# Fitting an antibody Fv to the chaperone SpaK

A tyrosine on a helix lined with charged residues marks this site on SpaK, the SPI-1 type III secretion system chaperone from Pantoea. Every structure and binding effect described here is predicted by computation, not measured.

Target sequence, possibly a single domain: MDIDLAELVRQALLANGCDASVLGNFDSHSTISLEFNTLPDMLLSLHHDQVLIWMRLCEHHLPHIERCAPALITLLMEAAPFAITDQMQISEDDGYTVLKCLVKPAALQDVDAFSNALEAFYVSAEKFLEVLR

Starting Fv: VH: EVQLQESGPSLVKPSQTLSLTCSVTGDDEYIFLLSWIRKFPGNKLEYMGYIFIAILTNYHPSLKSRISITRDTSKNQYYLQLNSVTTEDTATYYCASGVLSVWGAGTTVTVSS VL: DIVLTQSPATLSVTPGDSVSLSCRASQSVALLDHWYQQKSHESPRLLIKYAFLQASGIPSRFSGSGSGTDFTLSINSVETEDFGMYFCQQDQKNPLTFGGGTKLEIK

Here is the predicted structure of the unmutated complex.
């Protein structure tokens, strides 16, 4: 599947009445940034013909992660139907706690499916952020 | 800090449409997920629904046929419309952001003839 | 809809007492139970998130426990500013629902 990720994102935002100012710096080569005022940036990358949605939740601080672990695990166990594995992932990357998933091909088929995946990721990300605040 | 303020009429007659505005001010004036909640006499809280970005909405099933949550992106304002109100819609109405961590001050609406 | 049942409906206490407020869910909400305080003429304030995590700026005398269907908000040594309404809320399943509230009042 040959995906024009930038066009898919643009079409989804326009179809939902969102003006282009939500788009951050447009990286035409690998990563698209969606800038939110109340959340960290939502990042979209194309890796090996798969779409990764990811977010840097906070700086990585192991004692804080350990305190929040029961809540984090509870959220990780929830289903994420838009993700290939049906679940979200958390990792440490470059000093940050990162929330991420690979998007199902079905969620990339059209603008409506992709818009629903973006909404679902956003709603889930807010829960993870609230745990970590 | 983000601040939310509800405004609208304090009295609405039965069968009319209740229209409320949530105004967003402060350091962060753009909210991507905004919710409406109401508190009935007797202290019962009901989550009414949310709007994501500008168009995507999610409503309480019992209100779905008569509720509308919308946004005016040019004014950074959000709107609640509730059609065909009855005295049972008398409540204090709140807007709230995100995971209900920031709430407006609330506005009390009485529905009576 | 997931029904949250709070008990007791009213708690009359003297400042300095320690109290526990109960929230029971009609089905499991895992740890997705949250507690709010609402004083007279104020909007709700988040106290406890995800059953046991204190919200920012909340005094240490407030704590939460429980999982699944049974949750408790504990207040050690109630202070005069603590009187008001307390609500639990779940966000495991849409629609989001609140408990009926417990009124904490001075004896």
């Amino acid at each position: 599947m040959d995906i024009d990720l930038a066009e898919l994102v643009r079409q989804a935002l326009l179809a939902n009445g969102c003006d282009a100012s939500v788009l951050g710096n447009f990286d035409s080569h690998s990563t698209i940034s969606l800038e939110f005022n109340t959340l960290p940036d939502m990042l979209l990358s194309l890796h090996h013909d798969q779409v990764l949605i990811w977010m840097r939740l906070c700086e990585h601080h192991l004692p804080h992660i350990e305190r929040c672990a029961p809540a984090l695990i509870t959220l990780l166990m929830e289903a994420a139907p838009f993700a290939i594995t049906d679940q979200m992932q958390i990792s440490e990357d470059d000093g940050y706690t990162v929330l991420k998933c690979l998007v199902k091909p079905a969620a990339l088929q059209d603008v409506d499916a992709f818009s629903n995946a973006l909404e679902a990721f956003y709603v889930s990300a807010e829960k993870f952020l609230e745990v970590l605040r | 800090e983000v601040q939310l303020q509800e405004s609208g009429p304090s009295l609405v007659k039965p069968s009319q449409t209740l229209s409320l505005t949530c105004s967003v001010t402060g350091d962060d004036e753009y909210i991507f997920l905004l919710s409406w909640i109401r508190k009935f006499p007797g202290n019962k809280l009901e989550y009414m629904g949310y709007i994501f970005i500008a168009i995507l909405t999610n409503y309480h099933p019992s209100l779905k046929s008569r509720i509308s949550i919308t946004r005016d992106t040019s004014k950074n304002q959000y709107y609640l419309q509730l059609n065909s109100v009855t005295t049972e819609d008398t409540a204090t109405y709140y807007c709230a952001s995100g995971v209900l961590s920031v709430w407006g001050a609330g506005t009390t609406v009485t529905v009576s003839s | 809809d997931i029904v949250l049942t709070q008990s007791p409906a009213t708690l009359s206490v003297t400042p300095g007492d320690s109290v526990s407020l109960s929230c029971r869910a009609s089905q499991s909400v895992a740890l997705l139970d949250h507690w709010y305080q609402q004083k007279s003429h104020e909007s709700p304030r988040l106290l406890i998130k995800y059953a046991f995590l204190q919200a920012s700026g909340i005094p240490s005398r407030f704590s939460g426990s429980g999982s699944g269907t049974d949750f408790t908000l504990s207040i050690n040594s109630v202070e005069t500013e603590d009187f008001g309404m307390y609500f639990c809320q779940q966000d495991q399943k849409n629609p989001l629902t609140f408990g009926g509230g417990t009124k904490l009042e001075i004896k």

Numbering runs sequentially along each chain, not by an antibody scheme. Binder residues carry VH or VL, and all others belong to the target. Each step mutates the baseline, the best design so far.

## The helical face and the aromatic patch

What does VL L31F/Y50W do? It is predicted to bind far worse, with no reliable placement on the target. In the baseline, VL L31 in CDR-L1 rests against P70 and T74. VL Y50 in CDR-L2 lies among A71, L75, E130 and V131 and hydrogen-bonds to the K127 backbone. Tryptophan lacks that hydroxyl and both replacements are bulkier, so either could spoil the fit.

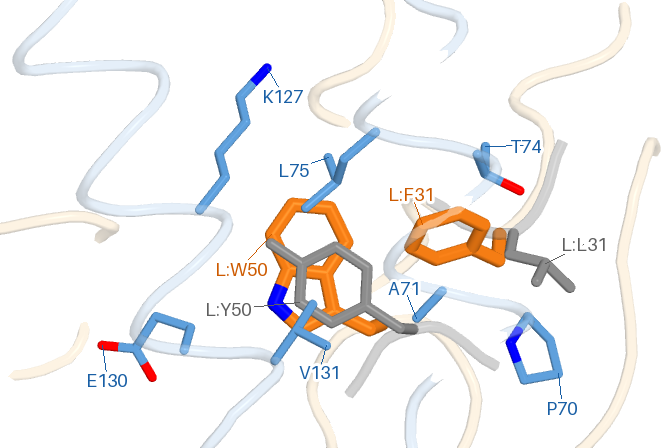
VL L31F/Y50W near P70, T74, L75 and K127, with old side chains gray, new ones orange and target residues blue. Here and below, any dashes link polar atoms that lie close in one sampled model; the text follows the consensus of the predictions, so the two can differ.

How does VH F32A with VL Q92K fare? Predicted binding is improved, and this becomes the baseline. In CDR-H1, alanine gives up the phenylalanine's contact with V22 but keeps F36 and Y122, while VH I53 now reaches F36. In CDR-L3, lysine turns a glancing contact with E78 into a salt bridge. Relieved crowding, charge pairing or both may explain the gain.

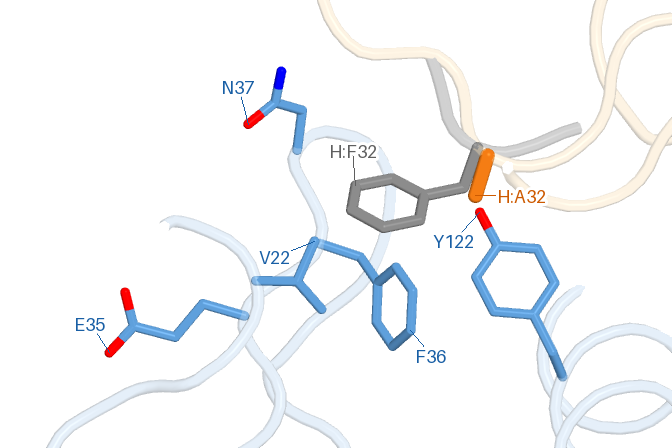
VH F32A beside V22, F36 and Y122.

What follows from VH S101D with VL A30P/L32K? Predicted binding is greatly reduced, and no dependable complex emerges. The original residues make only light contacts: VH S101 with E130, VL A30 with T74, and VL L32 with T74, L75 and E78. Aspartate might repel E130, proline might distort CDR-L1, and lysine brings charge beside the nonpolar L75.

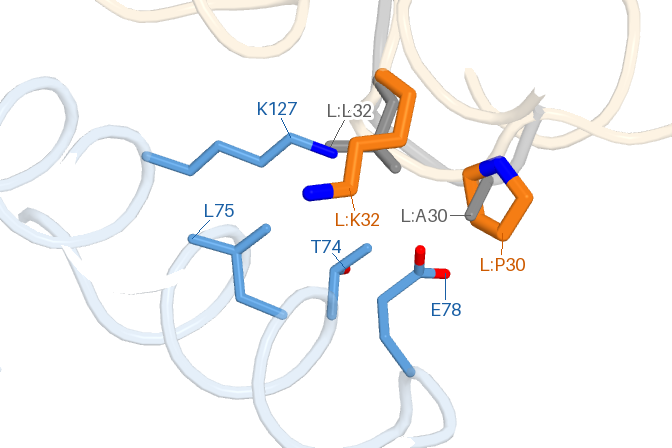
VL A30P/L32K, laid onto the baseline's pose, near T74, L75, E78 and K127.

## Around N37, E126 and K127

Does VH D28S/E29I change anything? Predicted binding is essentially unchanged, so the baseline stays. Serine rests against N37 as aspartate did, and isoleucine only grazes N37 where glutamate had no lasting contact. This edge of CDR-H1 seems to depend little on its negative charges.

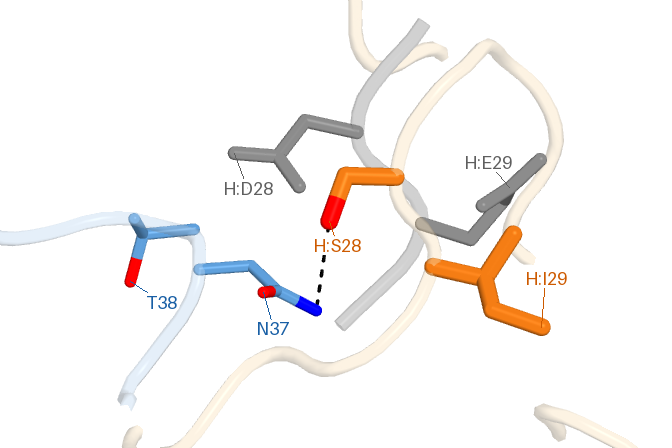
VH D28S/E29I next to N37 and T38.

What about VH G98P in CDR-H3? It is predicted to weaken binding. Proline presses against E126, which glycine only brushed, so more contact is no guarantee of a gain. Its rigid ring may deny the loop a backbone shape that glycine allows.

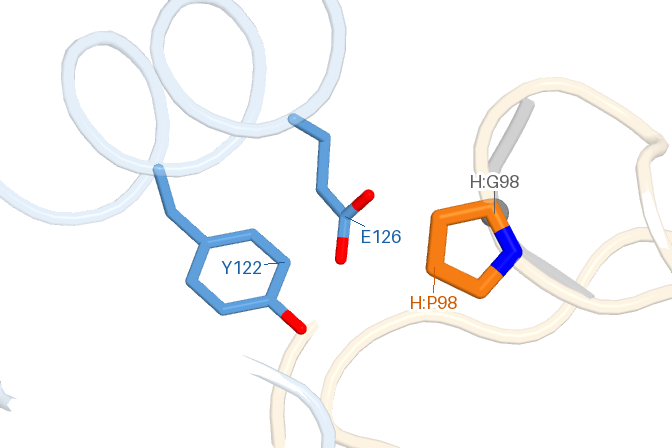
VH G98P near Y122 and E126.

How does VH D28S with VL D91N compare? It is predicted to bind about as well as the baseline and is set aside. This time serine drifts off N37. VL N91 keeps the hydrogen bond to K127, which uses the binder's backbone and so needs no acidic side chain. Elsewhere, VL L32 settles against L75 and VL K92 loses its salt bridge.

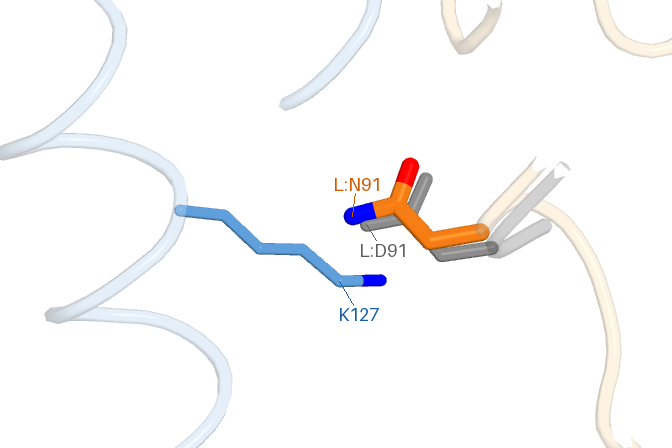
VL D91N beside K127.

And VH Y30S with VL D91N? Predicted binding again holds about level, and the baseline stands. The CDR-H1 tyrosine lay against F36 and N37, whereas serine only skims these and T38. VL N91 preserves its backbone bond, although VL Y50 no longer leans on K127. The ring of VH Y30 appears dispensable.

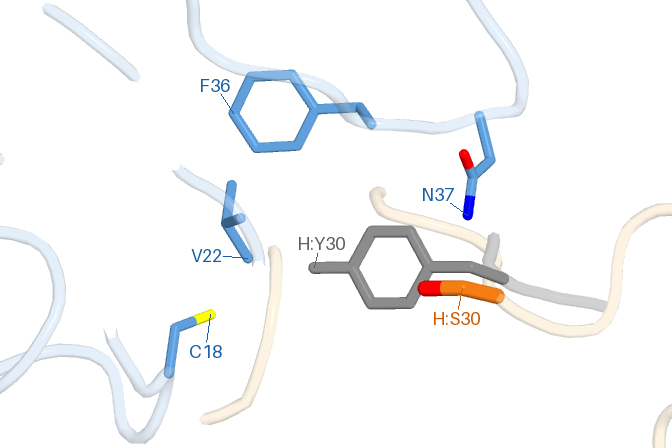
VH Y30S near V22, F36 and N37.

## CDR-H2 and the surrounding contacts

What happens with VH Y30S/I55T and VL D91N? The combination is predicted to bind better, and all three mutations carry forward. VH S30 just reaches T38 and VL N91 keeps its bond, while the VL Y50 packing against K127 and the VL K92 salt bridge lapse. Only VH I55T distinguishes this step from the previous one, so it earns the credit in this background. Isoleucine merely rested on N16, but threonine hydrogen-bonds to it, probably a better match for a polar neighbour.

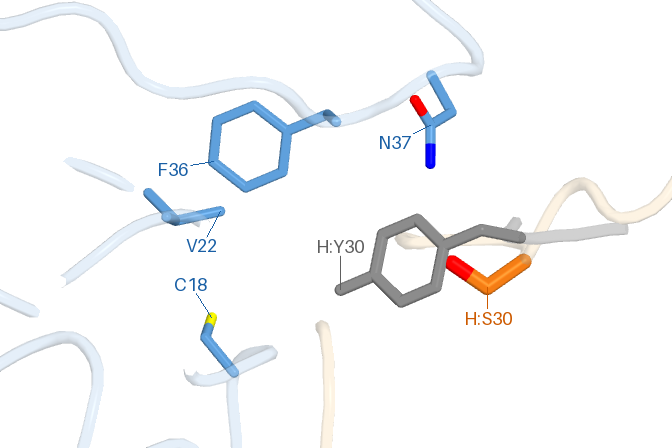
VH Y30S with C18, V22, F36 and N37.

Where does VH I53V with VL L31K lead? Predicted binding is reduced. The shorter valine keeps C18 but loses F36. Lysine still lies along P70 and T74, neither of which offers an opposite charge. Either mutation could be responsible, and the loss comes despite a restored VL K92 salt bridge and a bond from VH T55 to the A15 backbone.

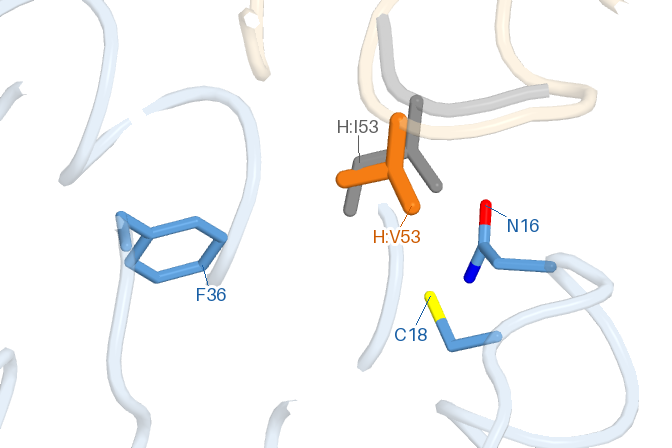
VH I53V among N16, C18 and F36.

What does VH I53Y do on its own? It is predicted to bind worse. Tyrosine touches C18 and F36 just as isoleucine does, so the contacts do not explain the drop. Together with the valine variant, it suggests a spot that suits isoleucine's size and shape.

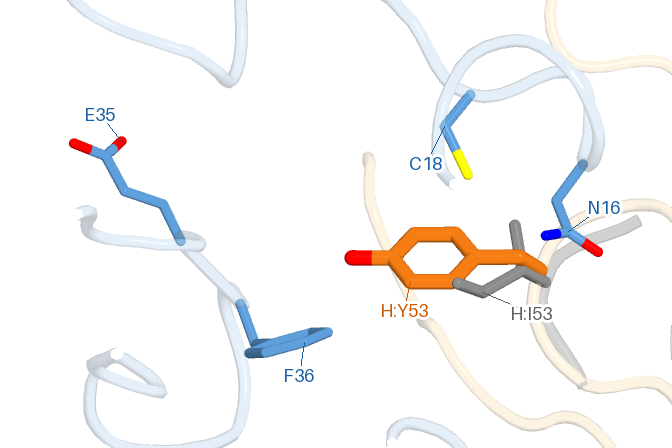
VH I53Y among N16, C18, E35 and F36.

How does VH E29G/G98D with VL L53K turn out? It is predicted to weaken binding severely, leaving the Fv without a trustworthy position. VH E29 had no steady partner, VH G98 brushed E126, and VL L53 in CDR-L2 covered V131. Aspartate beside a glutamate and lysine on a nonpolar patch are both plausible causes, but their effects cannot be separated.

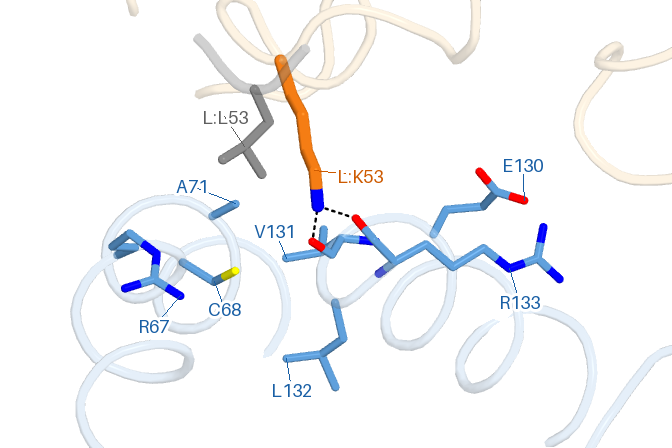
VL L53K near C68, E130, V131 and R133.

What is the effect of VH L56R? It is predicted to strengthen binding and joins the baseline. Leucine lay against S115 and E119. Arginine extends along N16, S115 and N116, hydrogen-bonds to N116, and forms salt bridges with D112 and E119. A long, positive side chain seems well suited to this acidic stretch of helix. Next door, VH T55 shifts its hydrogen bond from N16 to the A15 backbone.

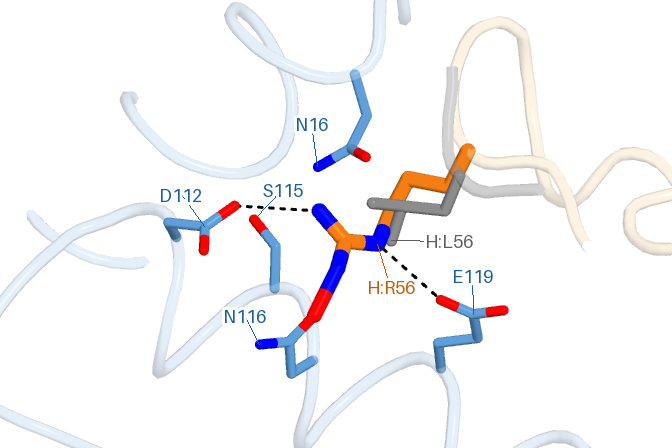
VH L56R with N16, D112, S115, N116 and E119.

## The C-terminal helix and its neighbours

Does VL F52Y in CDR-L2 make a difference? Predicted binding is about the same, and phenylalanine stays. Tyrosine keeps the contact with P70, adds one with A71, and hydrogen-bonds to the backbone of R67 and A71. These bonds may only repay the cost of taking the hydroxyl out of water.

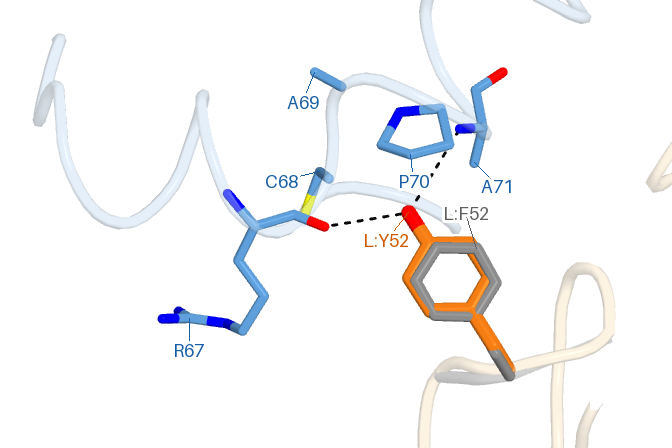
VL F52Y beside R67, P70 and A71.

What comes of VH Y50S/R56S with VL L53I? The variant is predicted to bind much worse. VH S50 in CDR-H2 cannot keep the tyrosine's hydrogen bond to E119. VH S56 does bond to E119, but the arginine's salt bridges are gone. VL I53 retains V131 and loses C68. VH T55 regains its N16 bond, while VH L33 leaves Y122. The weakened hold around E119 is a likely cause, though no mutation is isolated.

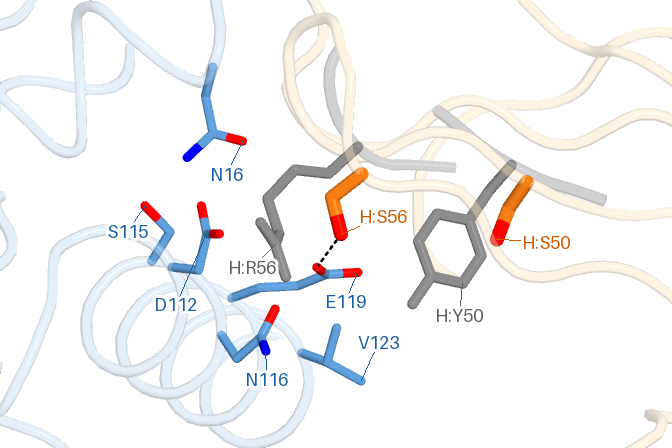
VH Y50S/R56S near D112, N116, E119 and V123.

What about VH L33Y/V99I with VL L32R? Predicted binding is sharply reduced. In CDR-H1, VH Y33 meets V123 instead of Y122, and in CDR-H3, VH I99 keeps E130 but loses E126. VL R32 trades T74 for a salt bridge with E78, yet sits close to the like-charged K127. Also lost are the VH Y50 bond to E119, the VL N91 bond to K127 and the VH I53 contact with F36. The added bulk may unseat the whole interface.

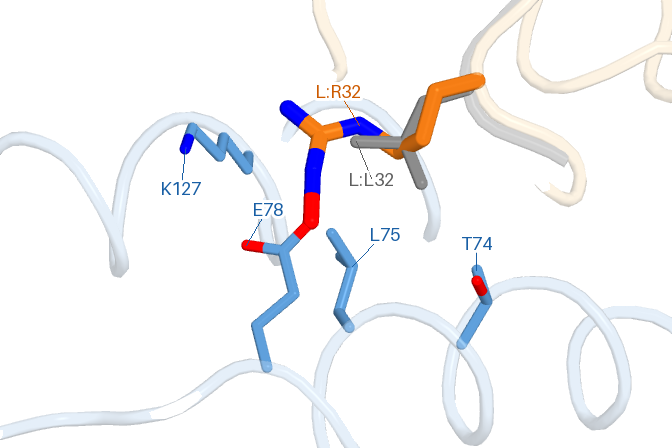
VL L32R among T74, L75, E78 and K127.

How does VH V99S fare? Predicted binding is practically unchanged, so valine remains. Valine sits against E126 and E130, while serine only grazes them and R133. Nonpolar contact with these charged residues apparently contributes little.

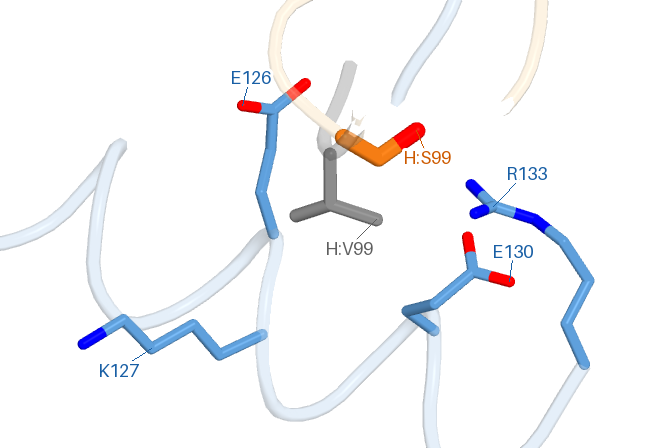
VH V99S near E126, E130 and R133.

## The resulting complex

The best design carries VH Y30S/F32A/I55T/L56R and VL D91N/Q92K. It is predicted to bind far better than the starting Fv, with a confidently modelled interface that includes the VL K92 salt bridge to E78.

Final Fv: VH: EVQLQESGPSLVKPSQTLSLTCSVTGDDESIALLSWIRKFPGNKLEYMGYIFIATRTNYHPSLKSRISITRDTSKNQYYLQLNSVTTEDTATYYCASGVLSVWGAGTTVTVSS VL: DIVLTQSPATLSVTPGDSVSLSCRASQSVALLDHWYQQKSHESPRLLIKYAFLQASGIPSRFSGSGSGTDFTLSINSVETEDFGMYFCQQNKKNPLTFGGGTKLEIK

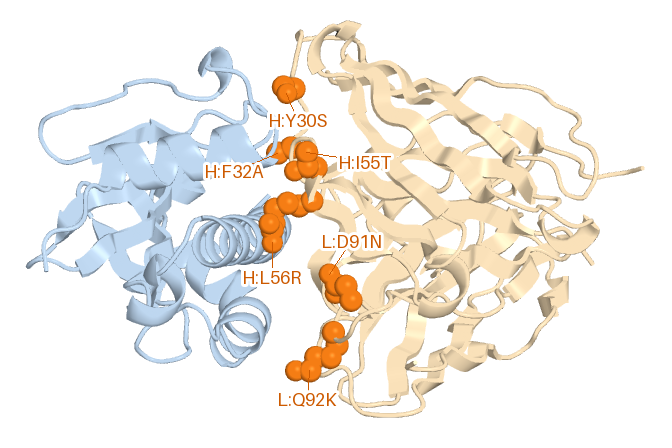
The whole final complex, with the target pale blue, the binder pale orange and side chains that differ from the start as orange spheres.

## What SpaK wants from a binder

The predictions most clearly favor polar partners in CDR-H2: threonine at VH 55 for the A15 and N16 backbone, and arginine at VH 56 for D112, N116 and E119. VH Y50 adds a hydrogen bond to E119. Around C18, F36 and Y122, the favored design uses nonpolar VH A32, L33, F52 and I53.

On the VL side, it keeps leucines at 31, 32 and 53 against the surface formed by P70, T74, L75 and V131, with VL Y50 bonding to the K127 backbone. VL K49, never varied, pairs with E130, and VL K92 with E78. VH 28, 29, 30 and 99 and VL 52 and 91 appear to tolerate some substitution.

The predictions argue against proline at VH 98 and tyrosine at VH 53. With less certainty, since these mutations came in groups, they also discourage acids near E126 and E130, extra bulk at VH 33 or VL 50, and positive charges in place of the VL leucines.